Q: A phenylalanine on a strand of the target lies against two of this nanobody's loops. The target is a DUF6782 domain-containing protein from an unclassified Synechococcus, possibly just one domain of it.

Target: MSAAAGIALLTLIAQMESAGQTRVLLFDDCPAGLEGFYAPSRNRIGLCRNNHNSDAALTSTLLHEAMHRLQHCRQPELAAQLDVEQRVDALEEEARALQRWSDQDPNTAAAWMRQRLKEQCSDRPRKLSKASLE

Starting nanobody: EVQLVESGGGLVQPGGSLRLSCTTSTSIFRFFDRGWYRQAPGKQRELVASITSGGSTNYADSMKGRFTISRDNARNTVFLEMNNLTTEDTAVYYCNAYLNRGGKTGFDYWGQGTQVTVSS

A model of the two together, with the target as the first chain:
Amino acid sequence: MSAAAGIALLTLIAQMESAGQTRVLLFDDCPAGLEGFYAPSRNRIGLCRNNHNSDAALTSTLLHEAMHRLQHCRQPELAAQLDVEQRVDALEEEARALQRWSDQDPNTAAAWMRQRLKEQCSDRPRKLSKASLE
Amino acid sequence: EVQLVESGGGLVQPGGSLRLSCTTSTSIFRFFDRGWYRQAPGKQRELVASITSGGSTNYADSMKGRFTISRDNARNTVFLEMNNLTTEDTAVYYCNAYLNRGGKTGFDYWGQGTQVTVSS
Repeated sequence: MSAAAGIALLTLIAQMESAGQTRVLLFDDCPAGLEGFYAPSRNRIGLCRNNHNSDAALTSTLLHEAMHRLQHCRQPELAAQLDVEQRVDALEEEARALQRWSDQDPNTAAAWMRQRLKEQCSDRPRKLSKASLE
Repeated sequence: EVQLVESGGGLVQPGGSLRLSCTTSTSIFRFFDRGWYRQAPGKQRELVASITSGGSTNYADSMKGRFTISRDNARNTVFLEMNNLTTEDTAVYYCNAYLNRGGKTGFDYWGQGTQVTVSS
């Protein structure tokens, strides 16, 4: 998909940043197999350009990681707890389900995600985490 | 190819100290949790210390305040300060970078290890 066929990737990134009150970082030096990540204690989405061959693939990864941002907004203490294995598996499956939807209909999936981020990340006290304190 | 490179191991007498370092060529691991693990001959690999991307630390109970983990994200380096060493601390020490994304989809990167030998 060219950027002209739908929302340009940079525009979508800005929409996710604004709606989710987060930042998206682009990397060209990620190790093989890493497509992207969400880091809750730093509140950052990372996208690995070097492991994608199209803007459509990057869009799919962006929406996957935006779901993890949404999950953090819904239950921030849960997202920081790494020892709840079953709950973590369910959160990853939720992100993969969104990604499968995005692969079929990226514009509708992106609009849905933007709306959910606006609803659930507004007025989020990001500075309460110890890692975010100045 | 991304590598985690441990250094600072070696031979030390009981009661001595060592500082282990783990350096990477990429800054993406500043967003990951980091850790030090060790494996003595005939034993399973065990956690020594971990530090989250936000700086929170955790230590195995047997380290008894003798070991300190820290990270310097500007230098892409994680440290393990080891004090009051005993022969029971003899092991290969591995550094780790980890991002938990649930079950089998987590990302987990390991160094090659550095030998620590505590002997008179």

How do they meet?

A: That residue is Phe37, numbering each chain sequentially rather than by an antibody scheme. The binder's CDR1 Phe31 and CDR3 Leu99 rest on it, while CDR2 reaches the target's Ser41. All structures and binding effects here are computed, not measured, and may be mistaken.

Q: What comes of p.Thr26Arg in CDR1 with p.Thr105Asp in CDR3?

A: Predicted binding is essentially unchanged, so the starting design remains the baseline. Binder residue 26 still hydrogen-bonds to target Asp29, now at its backbone, and the pose shifts. Thr105 has no steady partner, whereas the new aspartate forms a salt bridge with target Arg96 but sits near the negative Glu92. Attraction and repulsion may cancel.

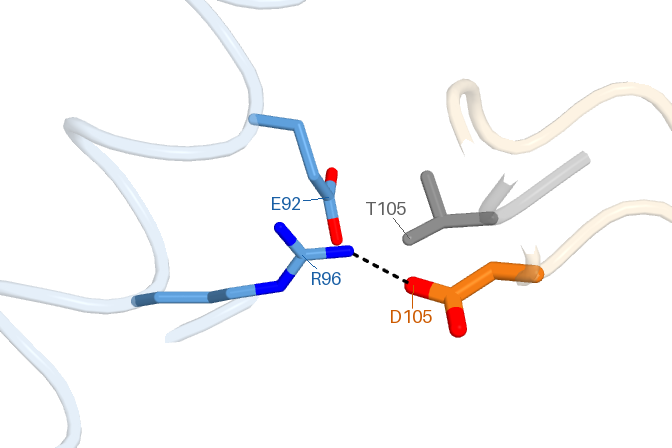
The p.Thr105Asp substitution beside target Glu92 and Arg96, with the old side chain gray, the new one orange and target residues blue. The close-ups each come from a single predicted structure, whose polar contacts are dashed; only those that persist from model to model count as bonds in the text.

Q: And p.Phe31Arg in CDR1 with p.Thr52Ser in CDR2?

A: This variant is predicted to bind far more weakly, with no reliable pose. Binder Phe31 nestles among the target's Leu25, Phe27, Phe37, Ala39, Arg42 and Arg44, while Thr52 has no lasting contact. A positive charge probably suits that greasy, arginine-edged patch poorly, though the substitutions are not separated.

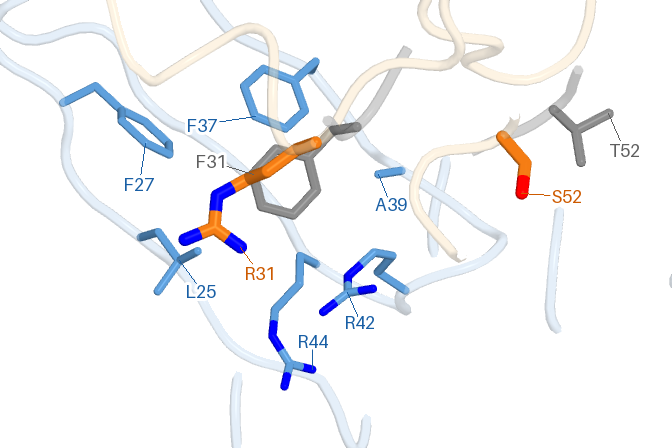
The p.Phe31Arg and p.Thr52Ser substitutions, with target Leu25, Phe27, Phe37, Arg42 and Arg44.

Q: What about p.Ile28Tyr in CDR1?

A: Predicted binding is greatly reduced, and no convincing complex emerges. The isoleucine fits against target Phe27, Cys30 and Pro31, where a longer ring with a polar tip may lack room.

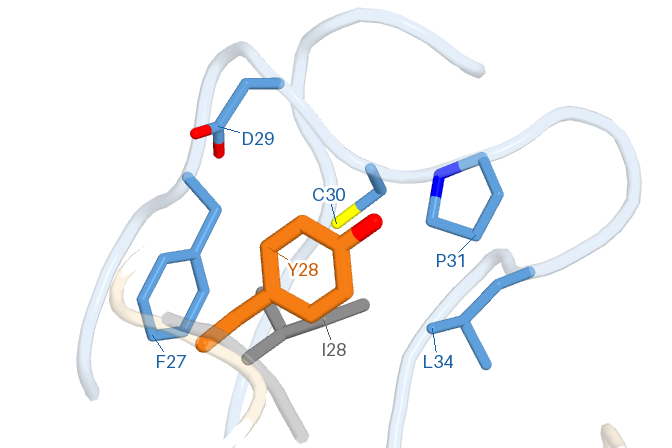
The p.Ile28Tyr substitution among target Phe27, Cys30, Pro31 and Leu34.

Q: How does p.Ser53Gly in CDR2 fare?

A: It is expected to be a stronger binder and becomes the baseline. Serine's hydrogen bond to target Ser41 goes, and glycine only grazes Ser41 and Arg42. In CDR1, however, Ser27 gains hydrogen bonds to target Asp29 as Thr26 loses one, Ile28 reaches target Phe37, and Arg30 escapes the like charge of target Arg42. Removing the side chain may let the loops settle more comfortably.

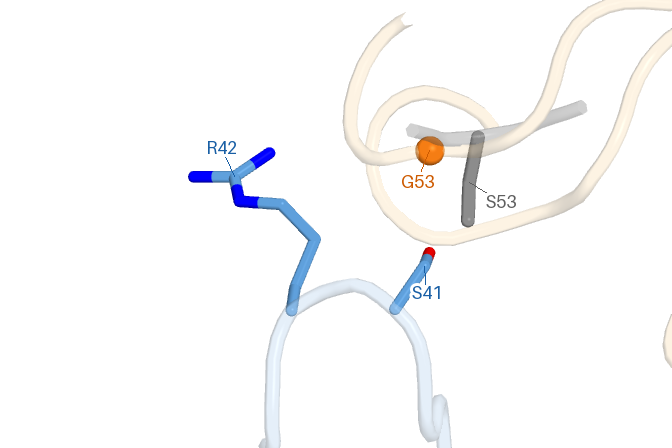
The p.Ser53Gly substitution beside target Ser41 and Arg42.

Q: Building on that, what do p.Thr52Ile and p.Gly53Tyr do?

A: The pair is predicted to bind much worse and cannot be placed with confidence. Both baseline residues skim the target helix at Ser41, so added bulk plausibly crowds it, although either substitution could be responsible.

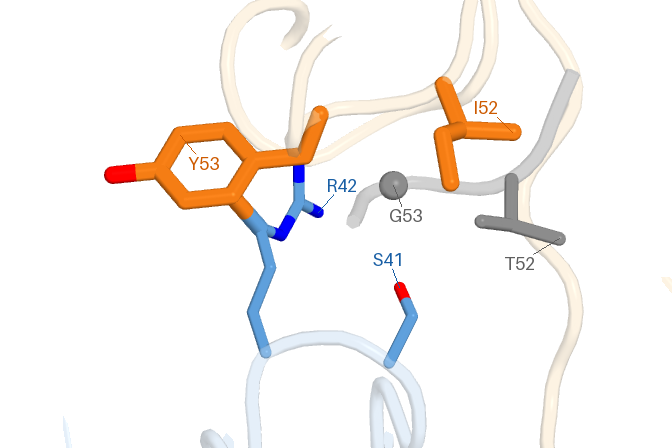
The p.Thr52Ile and p.Gly53Tyr substitutions near target Ser41 and Arg42.

Q: What happens with p.Thr26Lys?

A: Predicted binding is reduced. Lysine keeps threonine's hydrogen bond to the backbone of target Asp29, but neighbouring Ser27 loses its bonds to that aspartate, and binder Arg30 again approaches target Arg42. The cost seems to lie in disturbing the surrounding loop.

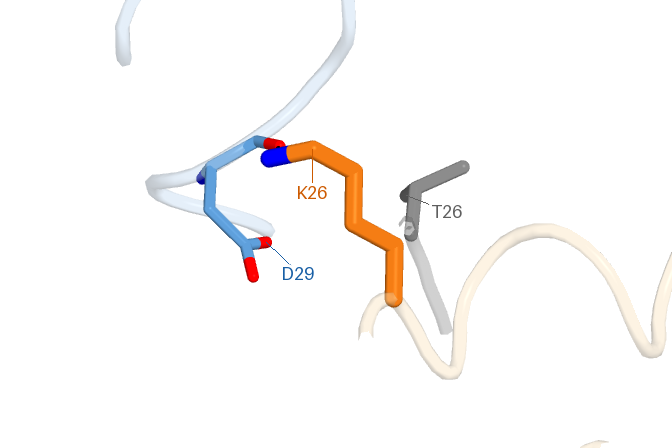
The p.Thr26Lys substitution beside target Asp29.

Q: And p.Thr52Leu with p.Asn100Tyr in CDR3?

A: This is expected to be a weaker binder. Leucine gives up threonine's light touch on target Ser41. Asparagine rests on target Val88, whereas tyrosine merely brushes Tyr38. Binder Phe32 and Leu99 also come off target Phe37 and Ala39, respectively. Looser packing may explain the result, but neither substitution can be singled out.

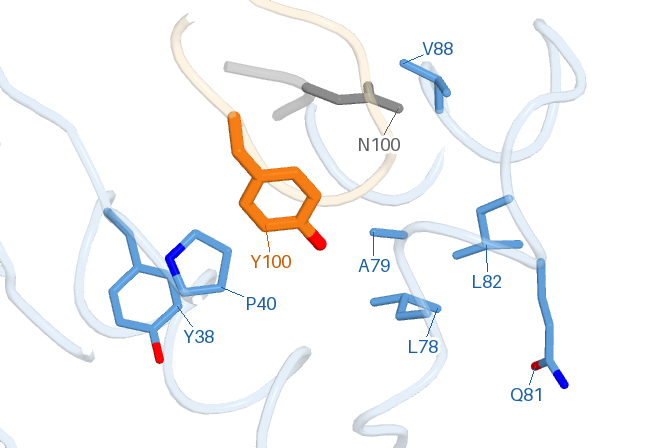
The p.Asn100Tyr substitution, with target residues including Tyr38, Pro40 and Val88.

Q: How about p.Leu99Phe and p.Phe107Val, both in CDR3?

A: Together they are predicted to bind worse. Binder residue 99 keeps target Phe37 but loses Ala39, and the shorter valine no longer holds target Leu34. In CDR1, Ser27 and Phe32 let go of target Asp29 and Phe37, suggesting that the disturbance spreads between loops.

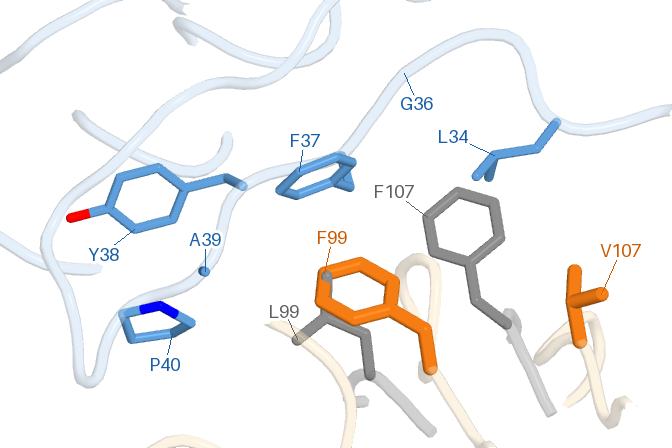
The p.Leu99Phe and p.Phe107Val substitutions near target Leu34, Phe37 and Ala39.

Q: What does p.Arg101His do in that loop?

A: Predicted binding is improved, and histidine joins the baseline. Arginine forms salt bridges with target Glu65 and Glu92, hydrogen-bonds to His64 and the Gly36 backbone, and leans on His68. Histidine simply lies against target Pro40. A ring can pack well on proline, but with so much lost, the contacts do not explain the gain.

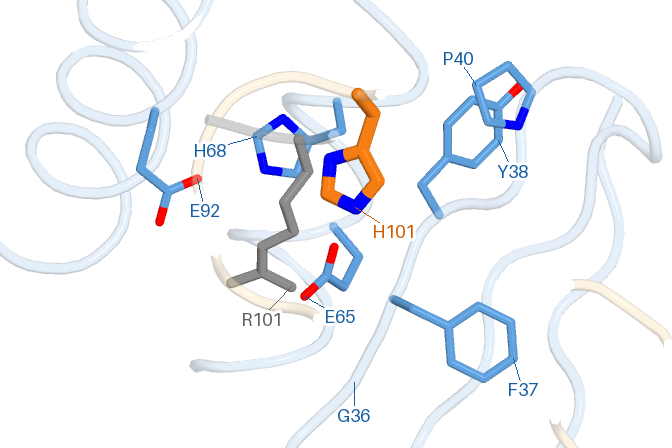
The p.Arg101His substitution among target Pro40, Glu65, His68 and Glu92.

Q: And p.Gly54Asn in CDR2 with p.Gly103Lys in CDR3?

A: This variant is predicted to bind more tightly, and both substitutions carry forward. Gly54 bonds to target Ser41 through its own backbone; asparagine packs against that serine and hydrogen-bonds to the serine's backbone. Binder Asp33 also gains a bond to Ser41, and His101 settles on target Tyr38. Lysine finds no steady partner where glycine grazed target Glu92. Asparagine therefore looks the likelier contributor, though no variant isolates it.

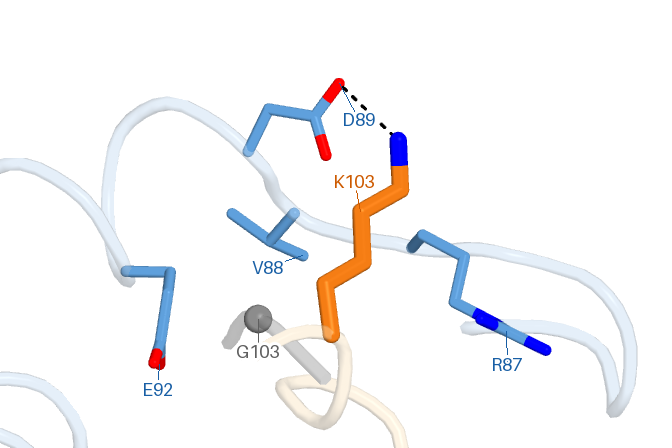
The p.Gly103Lys substitution near target Arg87, Val88, Asp89 and Glu92.

Q: Back in CDR1, what about p.Arg30Met?

A: Predicted binding is sharply reduced. The binder arginine's backbone hydrogen-bonds to target Arg42, which methionine hardly reaches. Binder Ser27 also loses target Asp29, and Ile28 loses target Phe37. Removing a positive charge near another might seem helpful, but Arg30 may support the loop's arrangement.

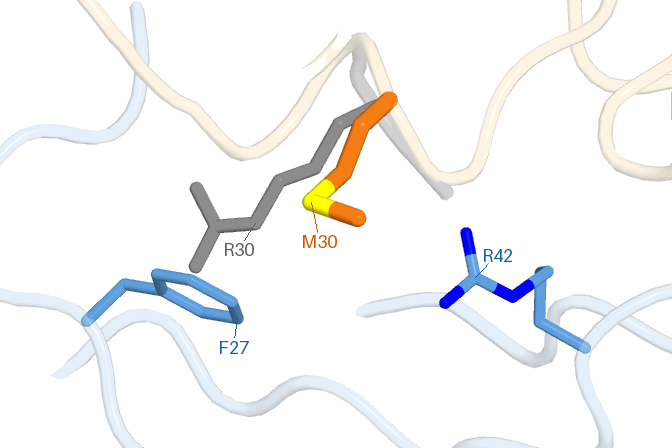
The p.Arg30Met substitution with target Phe27 and Arg42.

Q: How does p.Ser27Tyr compare with the baseline?

A: It is predicted to bind more weakly. Serine hydrogen-bonds to target Asp29 through both backbone and side chain. Tyrosine instead lies across target Phe27 and Asp29, and binder Ile28 slips off target Phe37. The aspartate apparently prefers a small polar partner.

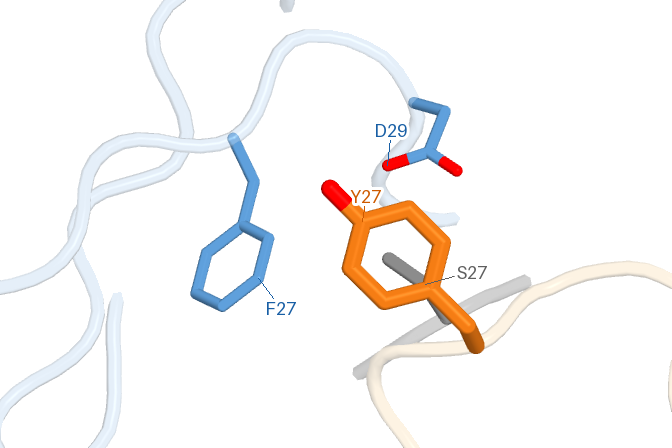
The p.Ser27Tyr substitution beside target Phe27 and Asp29.

Q: What of p.Phe32Pro in CDR1 with p.Tyr109His in CDR3?

A: That is expected to be a far weaker binder, without a dependable pose. The original rings cover target Phe37 and Pro31, respectively. Proline could distort CDR1, and histidine offers a smaller, more polar surface, but their shares of the loss are unknown.

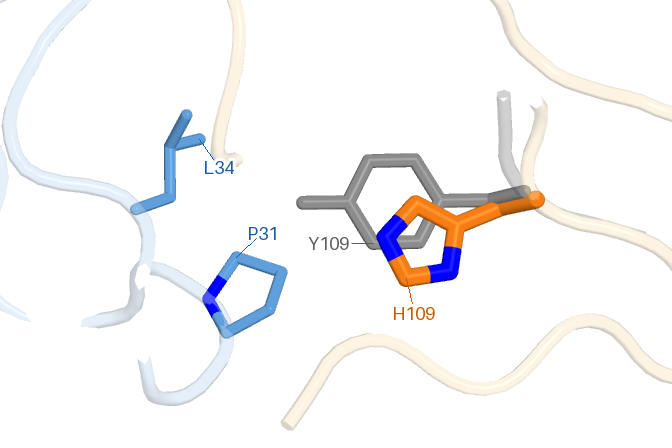
The p.Tyr109His substitution near target Pro31 and Leu34, with the variant laid onto the earlier design's pose.

Q: And p.His101Ser?

A: Predicted binding is about the same, so histidine stays. Serine keeps target Pro40 but drops histidine's packing on Tyr38 and His68 and its hydrogen bond to the Tyr38 backbone. Those extras seem to add little, so histidine's advantage over arginine may come from being shorter or less charged.

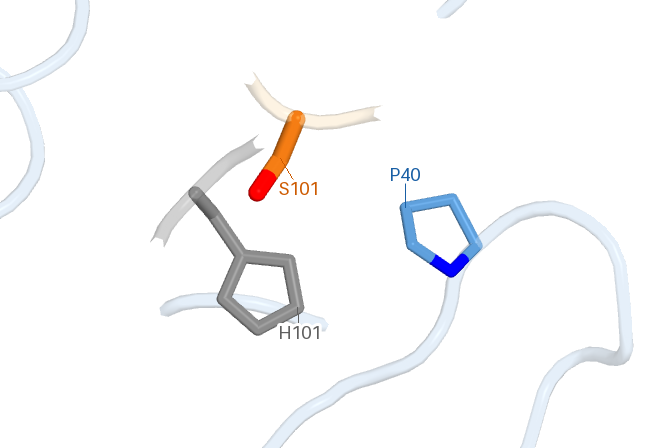
The p.His101Ser substitution beside target Pro40, with the old binder laid onto the new pose.

Q: What does p.Phe107Ser do?

A: It leaves predicted binding effectively unchanged, and the baseline keeps phenylalanine. Serine loses the ring's contact with target Leu34, which thus appears dispensable. This hints that p.Leu99Phe is the costly half of the earlier pair, although the background and the replacement at 107 differ.

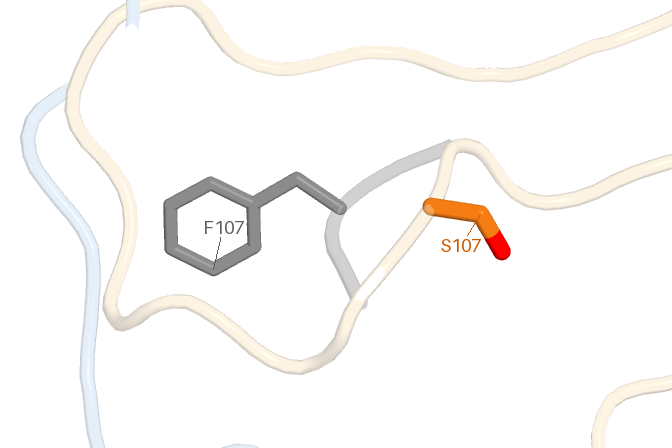
The p.Phe107Ser substitution, with the old binder laid onto the new pose and no target residue close enough to draw.

Q: Which design comes out best overall?

A: The one carrying p.Ser53Gly, p.Gly54Asn, p.Arg101His and p.Gly103Lys. It is predicted to bind far better than the start, with a confidently modelled interface.

Final nanobody: EVQLVESGGGLVQPGGSLRLSCTTSTSIFRFFDRGWYRQAPGKQRELVASITGNGSTNYADSMKGRFTISRDNARNTVFLEMNNLTTEDTAVYYCNAYLNHGKKTGFDYWGQGTQVTVSS

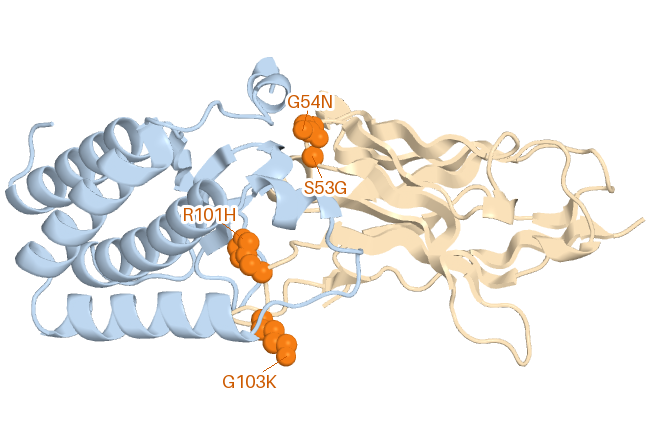
The whole final complex, with the target pale blue, the binder pale orange and side chains that differ from the start as orange spheres.

Q: So what does this target want from a binder?

A: The predictions favor a hydrophobic centre, with binder Ile28, Phe31, Phe32 and Leu99 covering the strands around target Phe27 and Phe37, and binder Tyr109 against target Pro31. Around it they favor compact hydrogen-bonding partners: serine at 27 for target Asp29, and glycine at 53, probably with asparagine at 54, for target Ser41. They also favor keeping arginine at 30 and placing something shorter than arginine at 101, while 107 tolerates serine.

They disfavor tyrosine at binder positions 27 or 28, lysine at 26 and methionine at 30. Less certainly, because the evidence comes from paired substitutions, they argue against positive charge at 31, proline at 32 and extra bulk at 52, 53, 99 or 100.